A minibinder for YcgF, variant by variant

The surface this binder covers on YcgF, a blue light- and temperature-regulated antirepressor from Alphaproteobacteria, includes the edge of a beta strand, a hydrophobic patch of sheet, and the more polar helices and loops around them. The binder has 69 residues, arranged as one strand and three helices.

Target sequence: MNLTRLVYYSQHNPSMSLGVPDLIATCHRNNAALDVTGFLQFNGHSFLQVLEGGRAEVSSLYNRIVTDPRHLNVILIQCCDVRERMFPGWSMGLHEGMDEQTKKVFLRYFSGNTVNPETIGADSLLAALRDLSREMA

Starting binder: RKSYVFAIPTDELAAVADSELRAYFESLVRRYRRMVRERADDGDLTEDEIEEAVANFRGIISMFLSYLQ

Here is the predicted structure of the unmutated complex.
Amino acid sequence: MNLTRLVYYSQHNPSMSLGVPDLIATCHRNNAALDVTGFLQFNGHSFLQVLEGGRAEVSSLYNRIVTDPRHLNVILIQCCDVRERMFPGWSMGLHEGMDEQTKKVFLRYFSGNTVNPETIGADSLLAALRDLSREMA
Amino acid sequence: RKSYVFAIPTDELAAVADSELRAYFESLVRRYRRMVRERADDGDLTEDEIEEAVANFRGIISMFLSYLQ
Repeated sequence: MNLTRLVYYSQHNPSMSLGVPDLIATCHRNNAALDVTGFLQFNGHSFLQVLEGGRAEVSSLYNRIVTDPRHLNVILIQCCDVRERMFPGWSMGLHEGMDEQTKKVFLRYFSGNTVNPETIGADSLLAALRDLSREMA
Repeated sequence: RKSYVFAIPTDELAAVADSELRAYFESLVRRYRRMVRERADDGDLTEDEIEEAVANFRGIISMFLSYLQ
């Protein structure tokens, strides 16, 4: 099978805005990147993102993220071959802070509710993100 | 604070011509705003709070759409 899953953490650079000021004038679509799906969790200061797709496409998108100055302290949590997508479309979880629903989901898989990207178990994190994606849709 | 999950259909995005990407982007923003209002349970959020959530969404999807270039 030719599906790759990549999971990373990063911090939003507070010195830079999130958006692109003039998306219209220069937007060119890369069709290969459109085969990538996943889940993005953003809580106001940190990103946790799952990318799934072809190896070249996932790698290319990750390289763009790592070189984007809007992302600081990018940490790769997982990169592996998978048989099927866990996130067959794009989903985004947006919230400020750790709300009660997110805490409840995280407690199913962790002994606490603090995410440390250097030590967190990838399989437990993925299960939590899958649950968030399905229960908060 | 509430958490929201928004799905973007990949087959929908793949069908959009380059000249229509801005209109598509704005349609995603409109769909997200509608979702936030529906999930806010009868004015649980002020209009300012809804617009702040929408501004964050716009920033995030604009950033990730820029990676398609």

All structures and binding outcomes here come from a predictive model, and none has been measured. Each variant is made from the best design so far, the incumbent, and compared with it. Changes always refer to binder residues.

Met63→Ala decreases predicted affinity. In the binder's third helix, methionine reaches target Phe47, Arg70 and His71, whereas alanine only grazes target Leu18 and Arg70. A lone methyl group probably leaves empty the space that the long, flexible side chain fills. The starting design remains the incumbent.

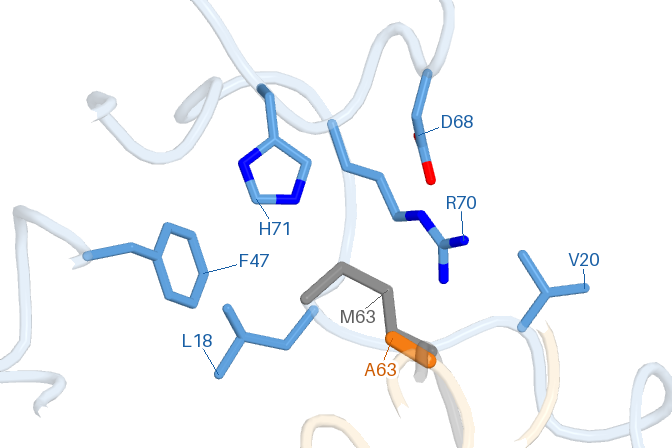
Met63→Ala, with the old side chain gray, the new one orange, and target residues including Phe47, Arg70 and His71 blue. Throughout, dashed lines are the polar contacts of just the one model drawn; only those that persist from model to model count as bonds in the text.

Tyr67→Asn brings a large predicted gain and is carried forward. Asparagine keeps the contact with target Leu61 and a backbone hydrogen bond to target Arg64, but gives up tyrosine's hydrogen bonds to target Asp68 and His71. These losses do not explain the gain. Farther away, binder Tyr4 stops pairing with target Leu94 and binder Ser3 bonds to the backbone of target Met98 and Asp99, so a repositioned strand may contribute.

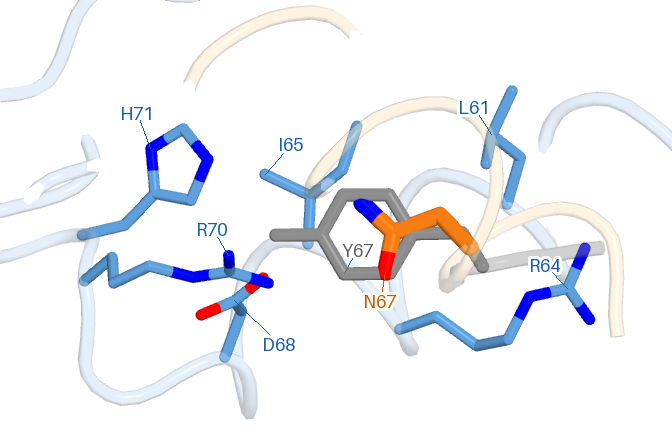
Tyr67→Asn beside target Leu61, Arg64, Asp68 and His71.

With Leu21→Glu/Leu65→Ile, predicted affinity decreases sharply. Leu21, in the binder's second helix, rests against target Cys27 and Arg29; glutamate finds no stable partner despite that arginine's opposite charge. In the third helix, isoleucine loses leucine's contact with target Ile24. Both changes remove packing, and either could be responsible.

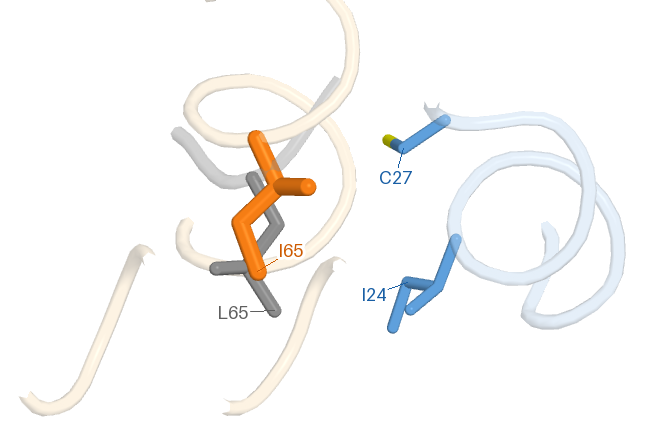
Leu65→Ile near target Ile24 and Cys27.

Ala53→His/Leu68→Tyr increases predicted affinity and becomes the incumbent. Both positions lie in the third helix. Histidine hydrogen-bonds to target Glu96, where alanine has no lasting contact, while tyrosine lies against target Ala33, Val36 and Leu61. A polar partner for an acid and a ring for a hydrophobic patch are both plausible benefits, but their effects cannot be separated.

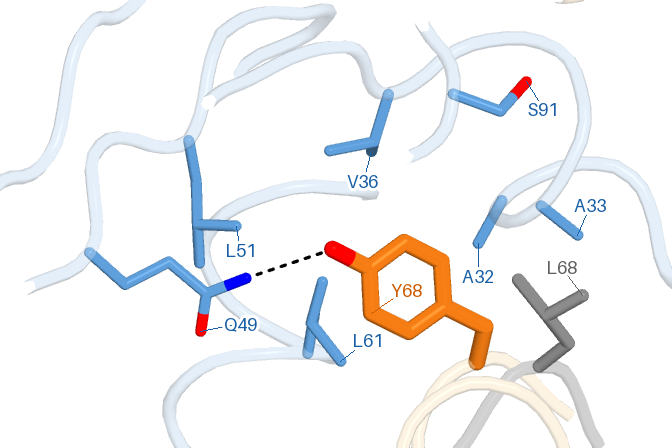
Leu68→Tyr among target Ala33, Val36 and Leu61.

A large predicted loss follows Asn56→Tyr. Both side chains touch target Phe42 from the third helix, but tyrosine trades the hydrogen bond to target Glu96 for one to the backbone of target Gly44. Binder Lys2 also loses its backbone bonds to target Met98 and Asp99. The compact amide seems to suit this site better than a bulky ring.

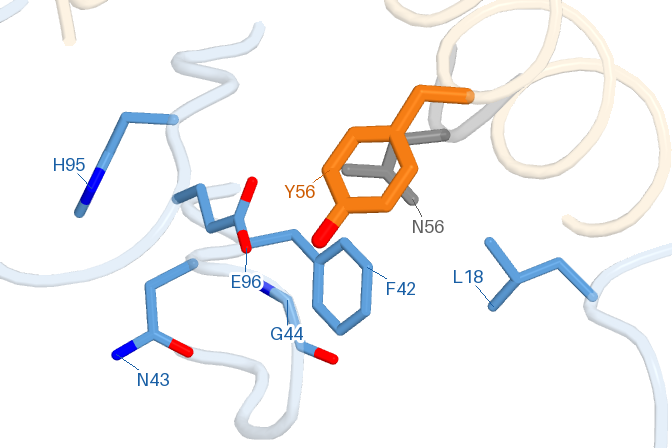
Asn56→Tyr with target Phe42, Gly44 and Glu96.

Lys2→Ile/Tyr4→Phe/Phe6→Ile/Asp18→Met greatly decreases predicted affinity. Binder strand positions 4 and 6 keep their backbone pairing with target Glu96 and Leu94, partners two residues along from those in the starting design. However, position 2 loses its backbone bonds, and methionine cannot reproduce the aspartate's salt bridge to target Arg29. Those losses may matter, though none is tested alone.

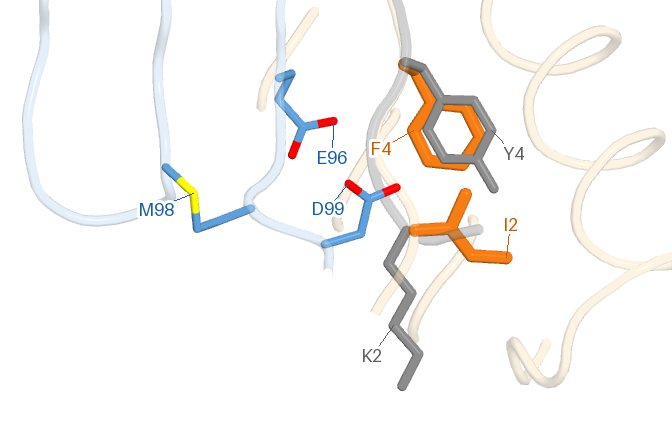
Lys2→Ile/Tyr4→Phe alongside target Glu96, Met98 and Asp99.

Arg1→Ala/Phe6→Ile/Ile8→Gly/Gly59→Asp gives a large predicted loss, and the binder can no longer be placed reliably. In the incumbent, Arg1 forms a salt bridge with target Glu135, while binder Phe6 and Ile8 pair with the target strand at Leu94, Ser91 and Met92. Flexible glycine could loosen that pairing, but there are no dependable new contacts to check this against.

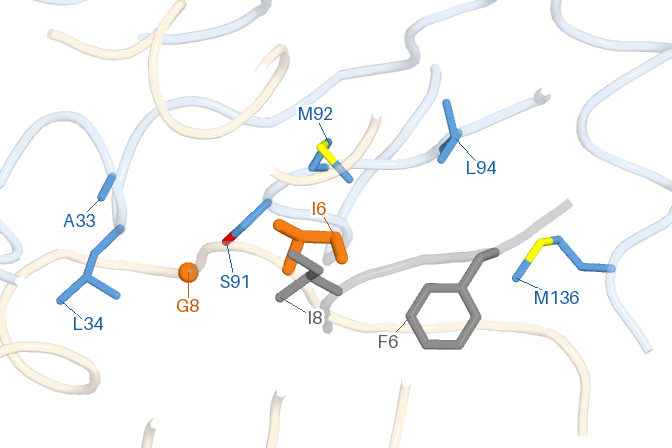
Phe6→Ile/Ile8→Gly laid onto the incumbent's pose, near target Ser91, Met92 and Leu94.

For Thr10→Arg/Asn56→Ser/Met63→Leu/Gln69→Asn, predicted affinity decreases steeply. Arginine in the first helix gains a salt bridge to target Asp35, but approaches positively charged target Arg85 and loses threonine's bonds to target Gly89 and Ser91. The other, shorter replacements surrender hydrogen bonds to target Glu96, Asn30 and Arg64, plus packing against target His71. Together these losses appear to outweigh the new charge pair.

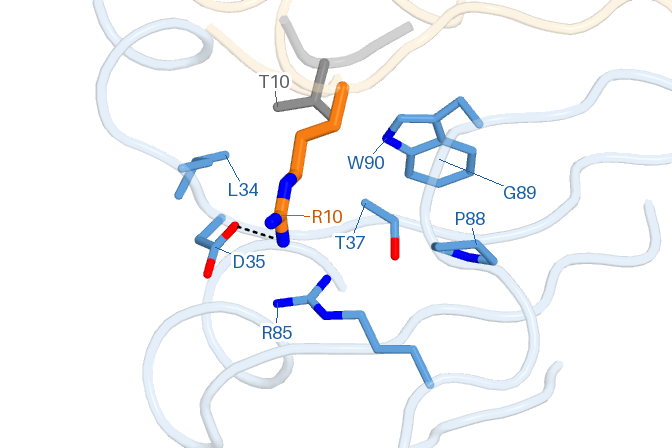
Thr10→Arg near target Asp35, Arg85 and Gly89.

Thr10→Arg/Phe25→Ala/Asn67→Tyr/Tyr68→Leu yields a predicted gain, and all four changes are carried forward. Arginine again pairs with target Asp35, this time keeping the backbone bond to target Gly89. Binder Ala25, in the second helix, only brushes target Leu23. The restored Tyr67 recovers its bonds to target Asp68 and His71, and the restored Leu68 meets target Arg29 and Ala33. Since removing Tyr67 helped earlier, either its value depends on context or the accompanying changes cover its cost.

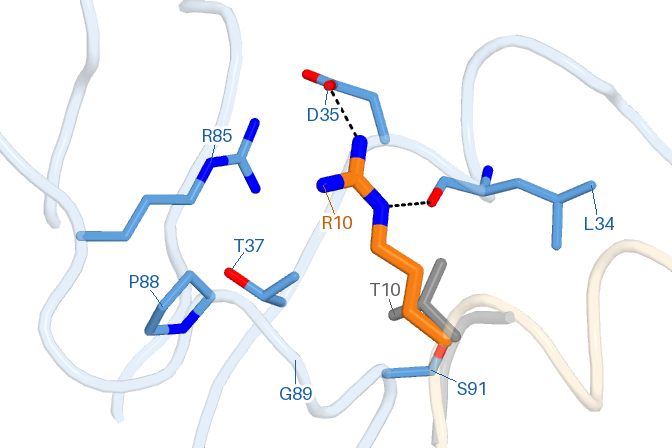
Thr10→Arg with target Leu34, Asp35, Thr37 and Gly89.

Arg22→Ser/Arg39→Asn/Asn56→Ser/Gln69→Asn decreases predicted affinity. The binder's second helix loses the salt bridge from position 22 to target Asp22 and a faint contact from position 39 to target Met136. Serine at 56 again fails to hydrogen-bond to target Glu96, and the terminal residue shifts from target Thr26 to Cys27. Shorter side chains may simply fall short of useful polar partners.

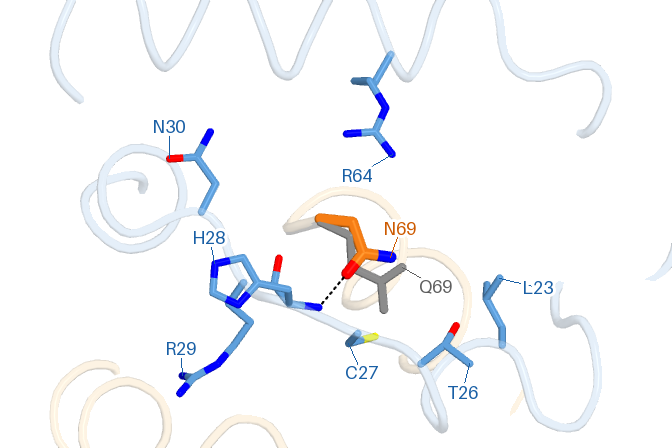
Gln69→Asn near target Thr26, Cys27, His28 and Arg64.

Ser3→Glu/Val5→Glu/Ile60→Val/Met63→Trp produces a large predicted loss. Many contacts persist: valine meets the same target Phe42, Met92 and Leu94 as isoleucine, and tryptophan reaches target Leu18, Leu40, Phe47 and His71. The new strand glutamates, however, sit against acidic target Asp99 and hydrophobic target Met136. Poorly accommodated charge is one possible cause, and the tryptophan's bulk another.

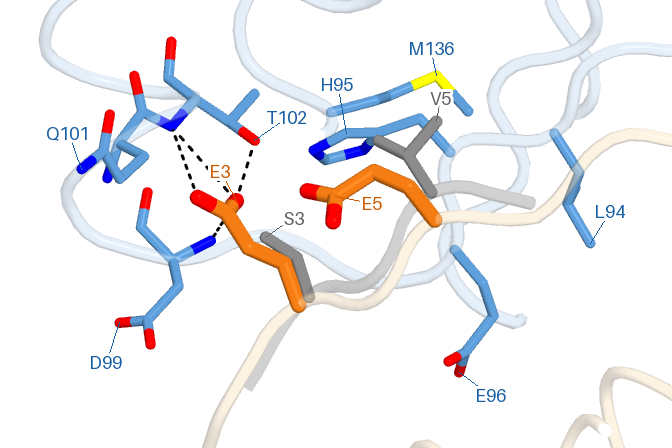
Ser3→Glu/Val5→Glu beside target His95, Asp99, Thr102 and Met136.

Leu13→Tyr/Gln69→Ser leaves predicted affinity about the same, so the incumbent stays. Tyrosine in the first helix keeps the contact with target Leu34 and adds packing against target Arg29 and Ala33, while serine lets go of target Thr26. Both positions retain their backbone hydrogen bonds, which may explain their tolerance.

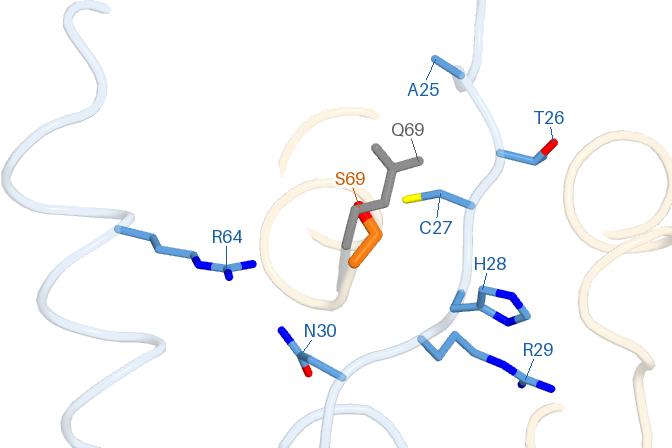
Gln69→Ser with target Thr26 and Arg64.

Val5→Ile makes no appreciable difference to predicted affinity and is not kept. Isoleucine stays against target Met136 and exchanges target His95 for Phe39 and Ser133. Both side chains are hydrophobic and branched near the backbone, which suits a strand, so they probably do equivalent work.

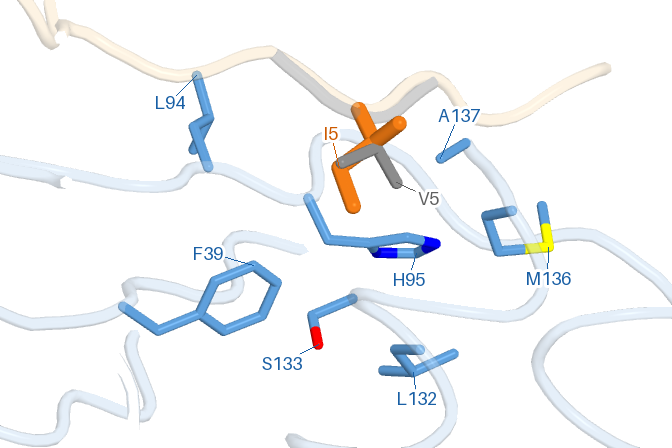
Val5→Ile among target Phe39, His95, Ser133 and Met136.

After Gly59→Leu, predicted affinity is essentially unchanged. Glycine in the third helix hardly engages the target, whereas leucine reaches target His12 and Phe42. Meanwhile binder residues 67 to 69 lose contacts, perhaps offsetting the added packing. The incumbent keeps its glycine.

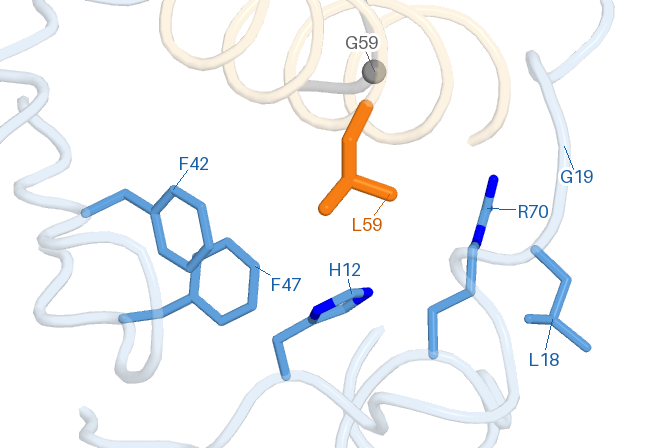
Gly59→Leu near target His12, Leu18 and Phe42.

Ser3→Lys/Val5→Ser results in a predicted loss. Lysine forms a salt bridge with target Glu135 but forfeits serine's hydrogen bonds to target His95, Asp99 and Thr102. At position 5, serine still touches target Met136 but no longer His95. The strand seems better served by a small polar residue at 3 combined with a hydrophobic one at 5.

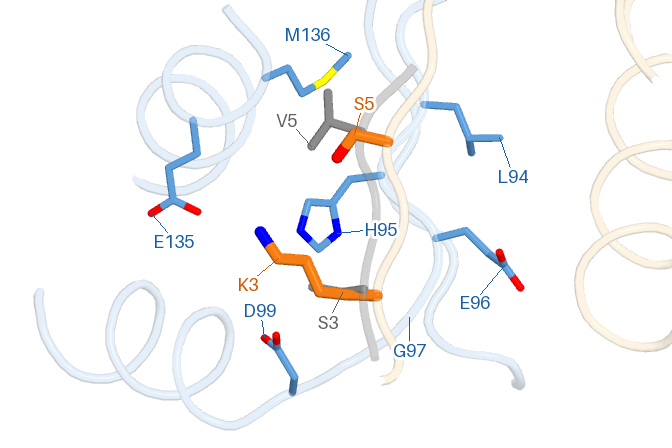
Ser3→Lys/Val5→Ser with target His95, Asp99, Glu135 and Met136.

With Lys2→Phe/His53→Asn/Gly59→Tyr/Met63→Asp comes a large predicted loss. Position 2 loses its backbone bonds and position 53 its hydrogen bond to target Glu96, although tyrosine gains contacts with target His12, Met16 and Arg70. Aspartate forms a salt bridge with that arginine, but leaves target Phe47 and approaches the like charge of target Asp68. As with alanine at 63, uncovering the aromatic ring may be part of the cost.

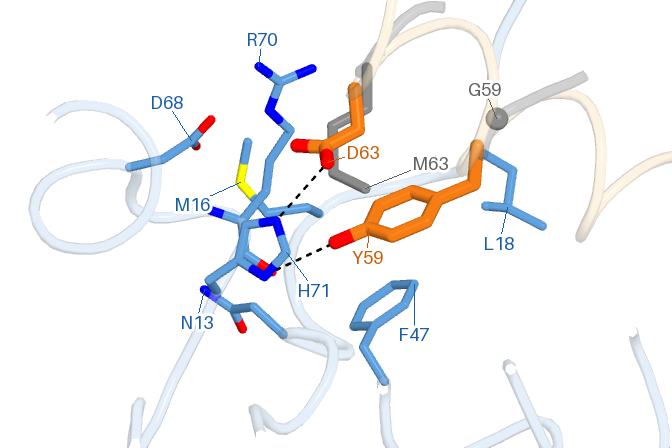
Met63→Asp/Gly59→Tyr near target Met16, Phe47, Asp68 and Arg70.

Ala17→Gln holds predicted affinity about level and is not adopted. Either residue at this loop position only skims target Arg29, so the longer amide apparently finds little to do.

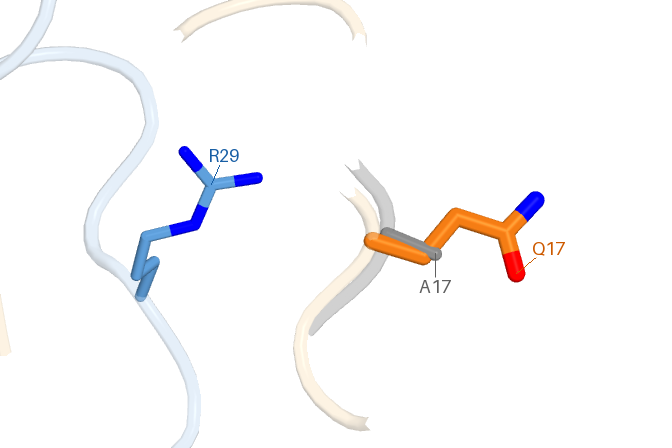
Ala17→Gln beside target Arg29.

Arg1→Leu/Ile8→Arg/Asp18→Ala/Leu21→Arg strongly decreases predicted affinity. Position 1 has little contact to lose, but position 8 gives up its pairing with target Ser91 and Met92. Alanine removes the salt bridge to target Arg29, and arginine at 21 meets target Cys27 instead of Arg29. Binder Leu13 and Val16 also lose their backbone bonds to that target arginine. Two anchoring regions are disturbed together, and either may account for the result.

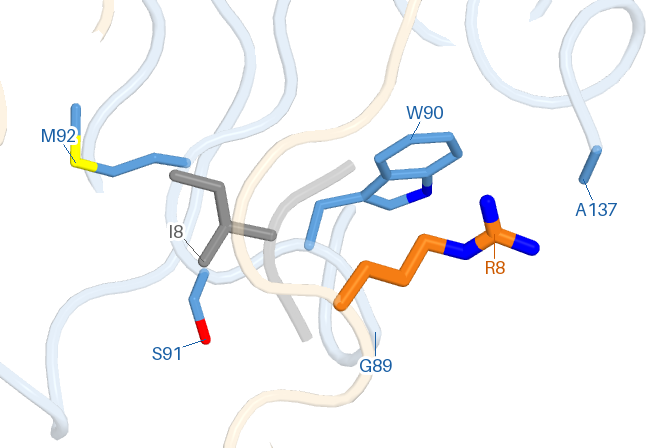
Ile8→Arg alongside target Gly89, Trp90, Ser91 and Met92.

The best design overall is the incumbent established by Thr10→Arg/Phe25→Ala/Asn67→Tyr/Tyr68→Leu. Its net difference from the start is Thr10→Arg/Phe25→Ala/Ala53→His, its predicted affinity is far higher, and its interface is modelled with confidence.

Final binder: RKSYVFAIPRDELAAVADSELRAYAESLVRRYRRMVRERADDGDLTEDEIEEHVANFRGIISMFLSYLQ

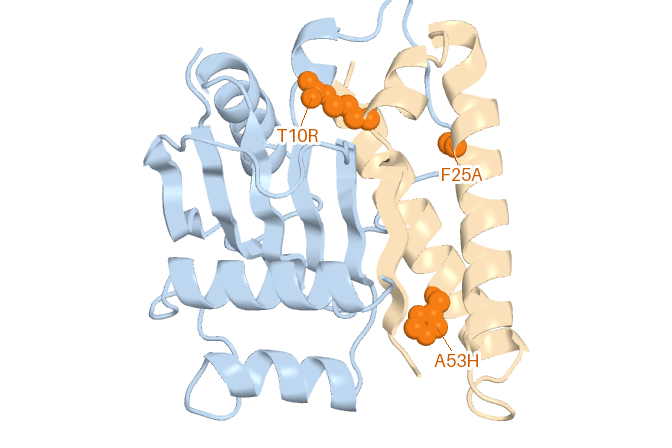
The whole final complex, with the target pale blue, the binder pale orange, and side chains that differ from the start as orange spheres.

The predictions favor a binder whose strand pairs through positions 4, 6 and 8 with the target's edge from Ser91 to Glu96, with a small hydrogen-bonding residue at 3 and valine or isoleucine at 5. In the third helix, hydrophobic residues at 57, 60 and 64 cover target Phe42, Met92 and Leu94. Single changes support methionine over alanine at 63, against target Phe47, and asparagine over tyrosine at 56, beside target Glu96.

Around that core, the favored design offers His53 to target Glu96, Arg10 to target Asp35, Asp18 to target Arg29 and Arg22 to target Asp22, though the evidence for each comes from grouped changes. Binder positions 13, 17, 59 and 69 tolerate some variation, while the choice at 67 remains unsettled. The predictions argue against combinations that put charge at strand positions 3, 5 or 8, introduce glycine at 8, or shorten the side chains that reach these polar partners, even when new contacts appear in exchange.